Client: The nanobody covers a helix and neighboring strands on its target, a PRC-barrel domain containing protein from Bradyrhizobium.

The target is: MQLVKHRAIVILREHVQAEAELVGRAAVLTDGTAGTVDGVFLDESHGLRISIRGHIGKWPISTIRMLQQ

The starting binder is: QVQLVESGGGLVQAGGSLRLSCAASRRIFDDYNTAWFRQAPGKEREFVAKIYTIGNVTTYGDSVKGRFTISRDNAEYLVYLQMDSLKPEDTAVYYCAASRGIDGNRHERYYDYWGQGTQVTVSS

Predicted structure:
């Protein structure tokens, strides 16, 4: 039980760190979508995905072509 | 039914301190993560801080980091926002909000429940 809770906390902290590094930054994706990152999501198929303000969709981090700020 | 209720807002001088409280139902307190947002007139709602139920992991917006502290009181089903070293630019309506899961989102669209807000005014 304690080991499982510890692993969950580690995973959460890594996700929170990824959010802190990405949210608020301007991104350009491989499909040409561009804008400010406004969310970070854990996806069973792709690991981390991001959302872009004003756009419908979540994109794998691997599709980030440019990231500024 | 009202799920989240903020309290503790008021008028405070710059450099002062204030503690906000968010009262949640037991189900929301236990199953959701709580965040604080704020909105100044003419501005978009801004992320302030979030606390996760598991591990009491916390994260803060850049403008408040080092000055504000979010915490949980499990006995009273309360989430606190301790605001120290207050500045006039902290003047806003402060909202508590709840989101489910481990996603660390800071945009308001990802929050399921919202309080009514409490006004904080910091005078110079």
């Amino acid at each position: 039980m304690q080991l499982v809770k510890h692993r969950a906390i580690v995973i959460l902290r890594e996700h929170v760190q990824a959010e802190a590094e990405l949210v608020g930054r301007a991104a350009v994706l491989t499909d040409g979508t561009a804008g400010t990152v406004d969310g970070v999501f854990l996806d069973e198929s792709h690991g981390l995905r991001i959302s872009i303000r004003g756009h419908i969709g979540k994109w794998p981090i691997s599709t980030i072509r440019m990231l500024q700020q | 039914q009202v799920q989240l209720v903020e309290s503790g807002g008021g008028l405070v001088q710059a450099g002062g301190s204030l503690r906000l409280s968010c009262a949640a139902s037991r189900r929301i307190f236990d199953d959701y993560n709580t965040a604080w947002f704020r909105q100044a007139p003419g501005k978009e709602r801004e992320f302030v801080a979030k606390i996760y139920t598991i591990g009491n992991v916390t994260t803060y917006g850049d403008s408040v980091k080092g000055r504000f502290t979010i915490s949980r009181d499990n006995a009273e089903y309360l989430v606190y926002l301790q605001m120290d070293s207050l500045k006039p630019e902290d003047t806003a309506v402060y909202y508590c909000a709840a989101s489910r899961g481990i996603d660390g989102n800071r945009h308001e669209r990802y929050y399921d429940y919202w309080g009514q807000g409490t006004q904080v005014t910091v005078s110079s």

How do they meet?

Consultant: Numbering sequentially along each chain, binder CDR2 residues Y52, V57 and T59 cover L12, R13 and V16 of the target helix. CDR3 runs from target H15 and E19 across to strand residues including D38, F41 and L42. Every structure and effect on binding here is a computational prediction, not a measurement.

Client: What do R106I and R109S do in CDR3?

Consultant: Predicted affinity decreases. Binder R106 and R109 form salt bridges with target E19 and D38 respectively, which neutral replacements cannot make. That loss may be the cause, but the candidate cannot be placed reliably on the target. The starting design remains the incumbent, the best so far.

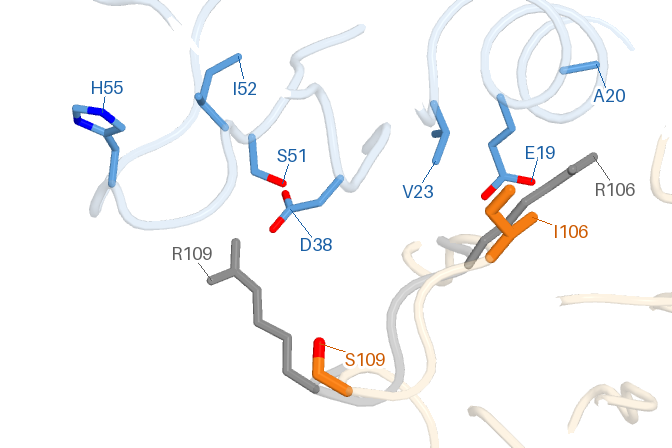
R106I and R109S near target E19, V23, D38 and S51, with old side chains gray, new ones orange and target residues blue. Dashes in these pictures mark polar contacts in a single prediction; the text goes by what most predictions agree on, which may be fewer bonds.

Client: And H107L with Y110I, in the same loop?

Consultant: Predicted affinity increases greatly, and both edits carry forward. Binder H107 touches only target D38, whereas leucine also reaches G39 and F41. Binder I110 gives up the tyrosine's contact with target F41 and its hydrogen bond to S51. Leucine plausibly suits this partly nonpolar strand, though neither edit is isolated and other CDR3 contacts shift too.

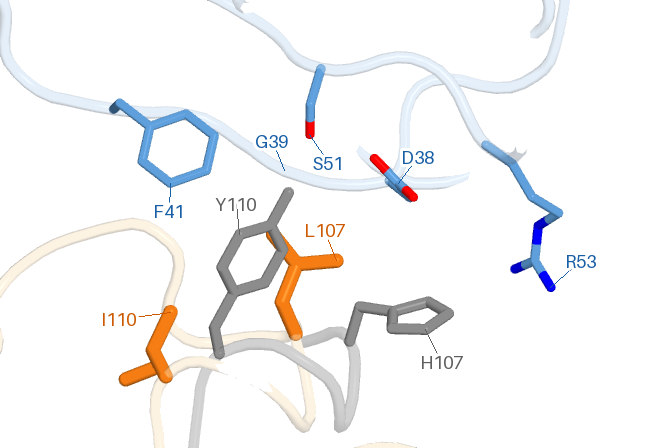
H107L and Y110I beside target D38, G39, F41 and S51.

Client: How about G104S and R109L?

Consultant: The pair is computed to be strongly unfavorable. Binder S104 keeps glycine's backbone hydrogen bond to target V40 and touches F41, but loses the bond to E19. Position 109 goes from marginal contact to nothing steady. The loop may need glycine's backbone freedom at 104.

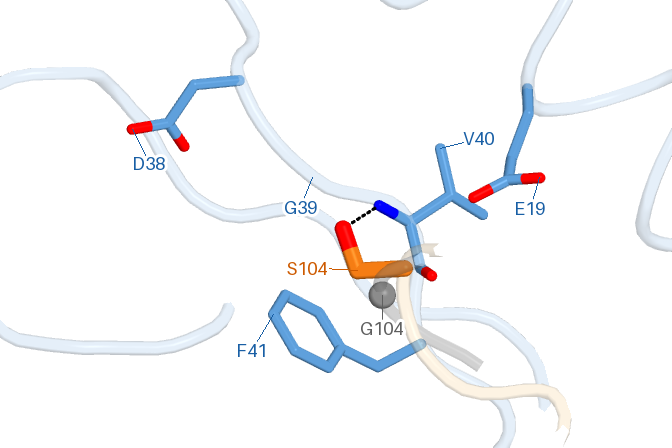
G104S among target E19, V40 and F41.

Client: What if I54L in CDR2 accompanies N105L in CDR3?

Consultant: Predicted affinity decreases. At binder position 54, leucine trades target K5 for the nonpolar A8, I9 and L12. At 105, it still touches target E19 but loses asparagine's hydrogen bonds to it, which may outweigh the added packing.

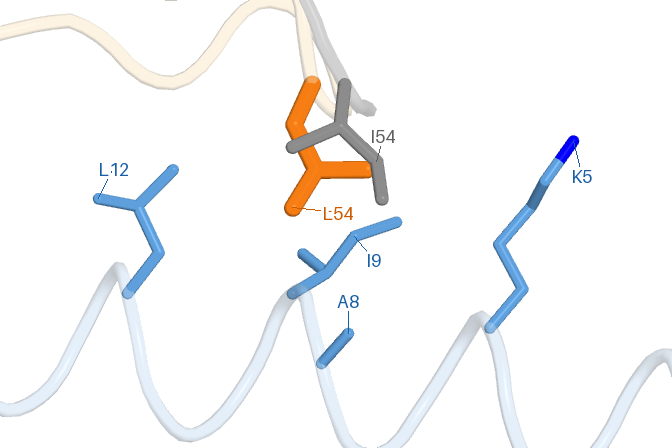
I54L beside target K5, A8, I9 and L12.

Client: And I54L with D31E, in CDR1?

Consultant: This too is computed to be unfavorable. Binder L54 makes the same trade, while position 31 has no lasting contact either way. Binder V57 loses target I9 and binder I102 loses target L12, so leucine may merely redistribute packing.

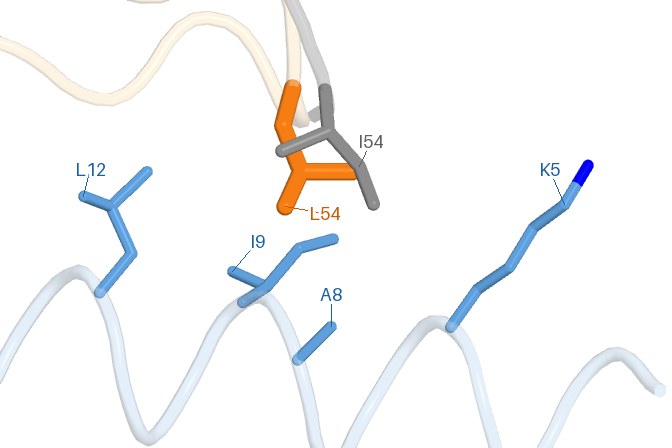
I54L with target K5, A8, I9 and L12.

Client: What comes of G55Y and V57Y in CDR2?

Consultant: They decrease predicted affinity. Binder G55 only grazes target I9, while Y55 lies against K5 and I9. Binder Y57 keeps valine's contacts with target I9, L12 and R13 and adds V16. These wider contacts do not explain the decrease.

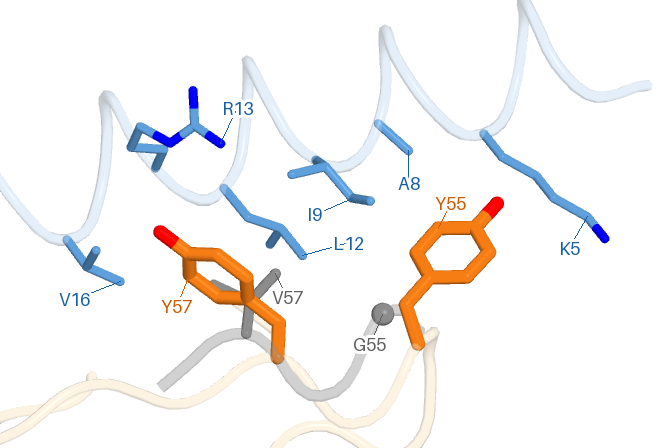
G55Y and V57Y along target K5, I9, L12, R13 and V16.

Client: How does the candidate with D103S and N105F fare?

Consultant: Its predicted affinity decreases sharply. Binder D103 nestles against target H15, F41 and L42 and hydrogen bonds to the L42 backbone. Serine keeps that bond and adds one to H15, but packs only against F41. Binder F105 spreads over target V16, E19 and A20, losing the side-chain bond to E19. Either loss could matter.

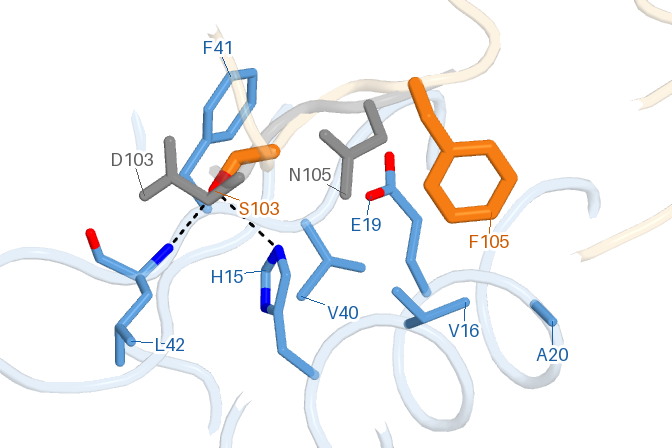
D103S and N105F near target H15, V16, E19, A20, F41 and L42.

Client: What about T58N and T59V in CDR2?

Consultant: They are computed to be unfavorable. Before and after, binder position 58 skims target V16 and position 59 rests against it. Elsewhere, binder N56 gains a backbone hydrogen bond to target R13, and binder R106 loses target A20. No clear cause emerges.

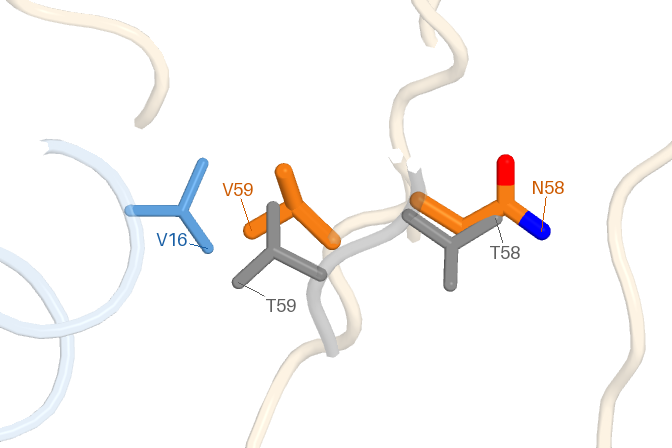
T58N and T59V beside target V16.

Client: And G104N with R106K?

Consultant: Predicted affinity decreases greatly. In the incumbent, G104 bonds through its backbone to target E19 and V40, and R106 lies along target E19, A20 and V23. The candidate has no dependable modelled position. Asparagine may distort the loop, or lysine may cover the helix less well.

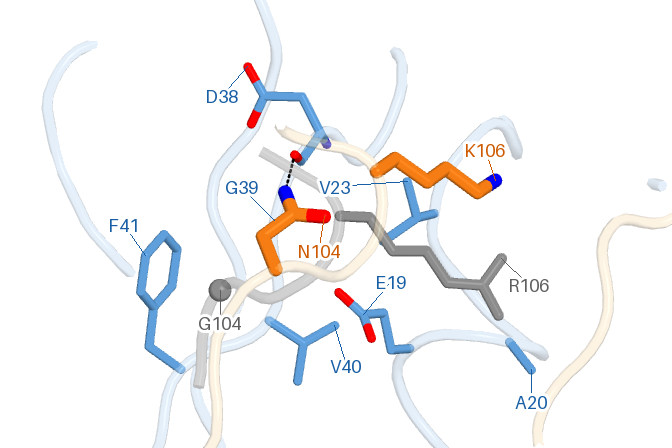
G104N and R106K near target E19, A20, V23 and V40.

Client: What happens with D103N and N105G?

Consultant: Predicted affinity is essentially unchanged, so the incumbent stays. Binder N103 retains target F41, L42 and the backbone bond, and hydrogen bonds to H15. Binder G105 keeps only its backbone bond to target E19. In this pairing, neither the charge at 103 nor the side chain at 105 seems essential.

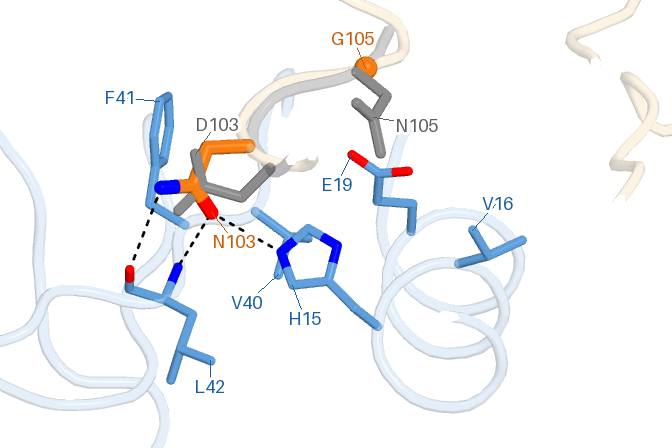
D103N and N105G among target H15, E19, F41 and L42.

Client: How about V57H and D103V?

Consultant: That candidate is computed to be highly unfavorable, and its placement is uncertain. Valine cannot reproduce binder D103's side-chain hydrogen bond to the target L42 backbone, and polar histidine may suit target I9 and L12 less well than binder V57 does.

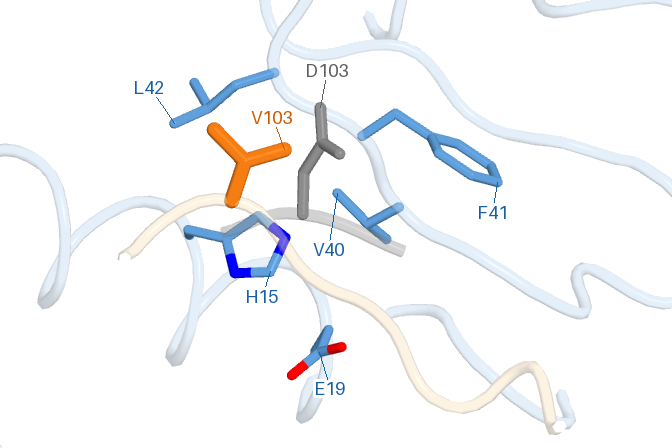
D103V beside target H15, F41 and L42.

Client: What do Y52R and N105T give?

Consultant: A large decrease in predicted affinity. Binder Y52 rests against target L12 and V16, and binder N105 hydrogen bonds to target E19. The new contacts cannot be modelled reliably, but a charged group may be a poor substitute for a ring on that nonpolar patch.

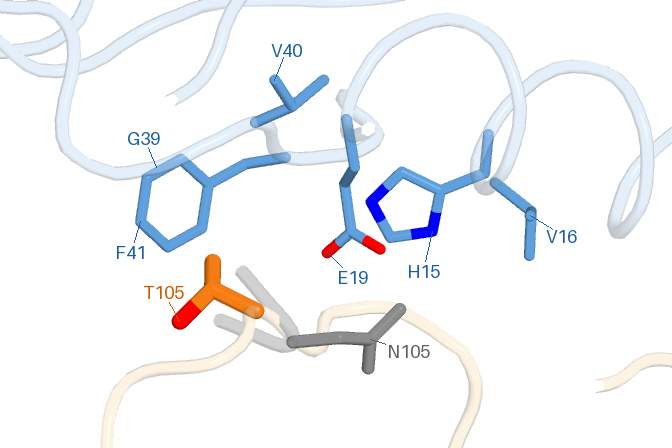
N105T near target H15, V16 and E19.

Client: And V57L with D103G?

Consultant: Again predicted affinity decreases steeply, with no trustworthy bound arrangement. Binder position 57 stays hydrophobic, though larger, while glycine removes the side chain that meets target H15, F41 and L42. That removal is the likelier cause, although it is not isolated.

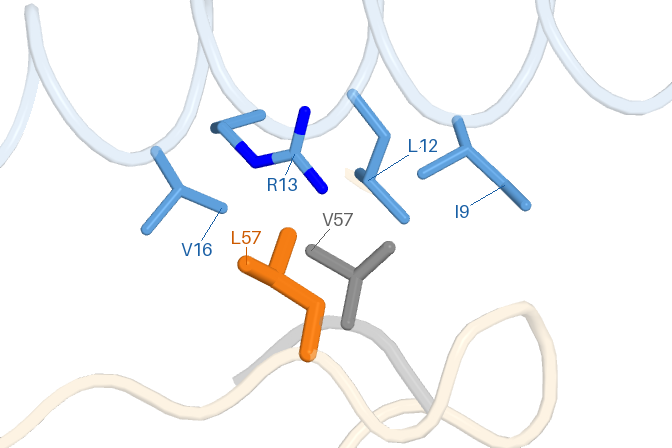
V57L beside target I9, L12, R13 and V16.

Client: What about T59G and I110S?

Consultant: Predicted affinity increases, and this candidate becomes the incumbent. Binder G59 largely gives up threonine's contact with target V16, and position 110 has no stable contact before or after. Binder K50 gains a salt bridge to target E19, while binder Y52 trades target V16 for a hydrogen bond to H15. Glycine may let CDR2 settle differently, but serine could contribute too.

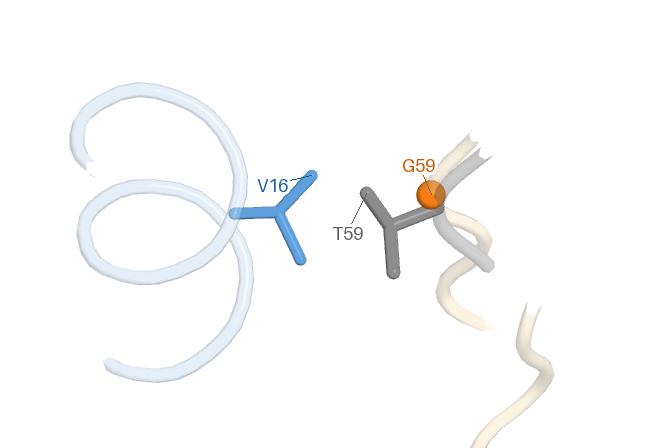
T59G beside target V16.

Client: How do I54L and N56G compare with that incumbent?

Consultant: Predicted affinity stays about level, so neither is kept. Binder L54 retains target K5 and adds A8, I9 and L12, while position 56 makes no steady contact in either form. The extra packing brings no evident benefit.

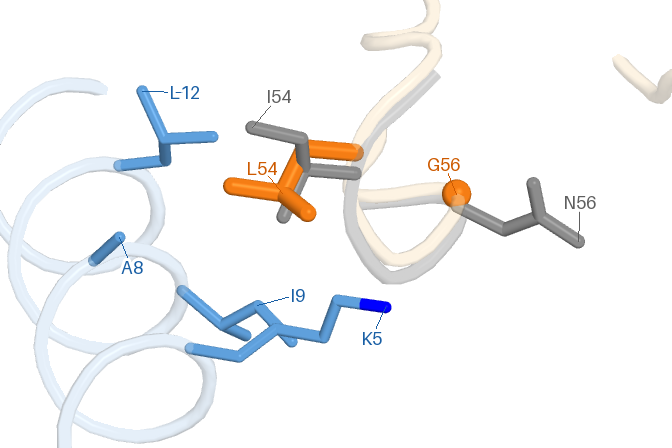
I54L and N56G near target K5, A8, I9 and L12.

Client: And D103N with L107H?

Consultant: The combination is computed to be strongly unfavorable. Binder H107 retains target D38 but loses leucine's reach to G39 and F41. Binder N103 keeps target F41 and the L42 backbone bond, but no longer packs against H15 or L42. Since D103N is tolerated alongside N105G, losing leucine is the likelier cause, though the backgrounds differ.

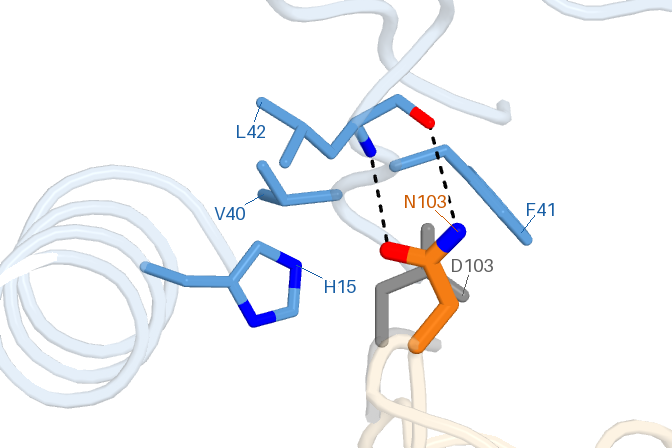
D103N beside target H15, V40, F41 and L42.

Client: Which design is best overall?

Consultant: The one carrying T59G, H107L and Y110S, the last by way of isoleucine. Its predicted affinity is far above the starting design's, and its modelled interface is moderately confident.

Its sequence is: QVQLVESGGGLVQAGGSLRLSCAASRRIFDDYNTAWFRQAPGKEREFVAKIYTIGNVTGYGDSVKGRFTISRDNAEYLVYLQMDSLKPEDTAVYYCAASRGIDGNRLERSYDYWGQGTQVTVSS

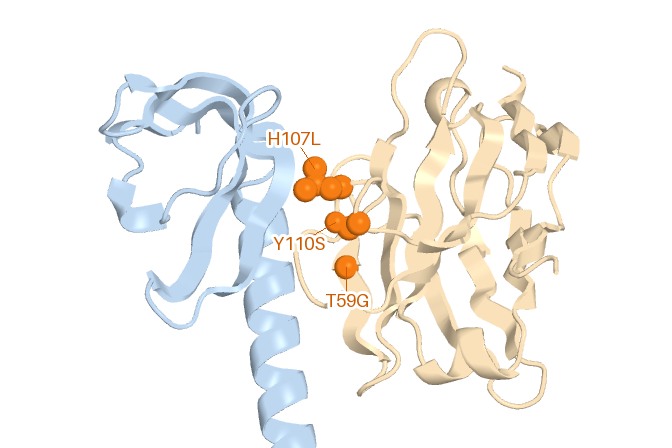
The final complex, with the target pale blue, the binder pale orange and side chains that differ from the start as orange spheres.

Client: So what does this target want from a binder?

Consultant: The edits come in pairs, so individual preferences are inferences. In CDR3, the predictions favor leucine at 107 over target D38, G39 and F41, and glycine at 104 bonding to the target V40 backbone. They favor aspartate at 103, or in one pairing asparagine, to combine packing with a hydrogen bond to the target L42 backbone. Binder I102 supplies nonpolar contact with target L12 and L42, and binder R106 lies along target E19 and V23.

On the helix, they favor binder Y52 against target L12 and H15, the aliphatic I54 and V57 against target K5, L12 and R13, and binder K50 paired with target E19. Small residues at binder positions 59 and 110 are favored together.

They disfavor candidates that give binder position 104 a side chain, put serine, valine or glycine at 103, replace R106, or place large hydrophobic residues at 105. Added bulk in CDR2 brings no predicted gain, even where it touches more of the helix.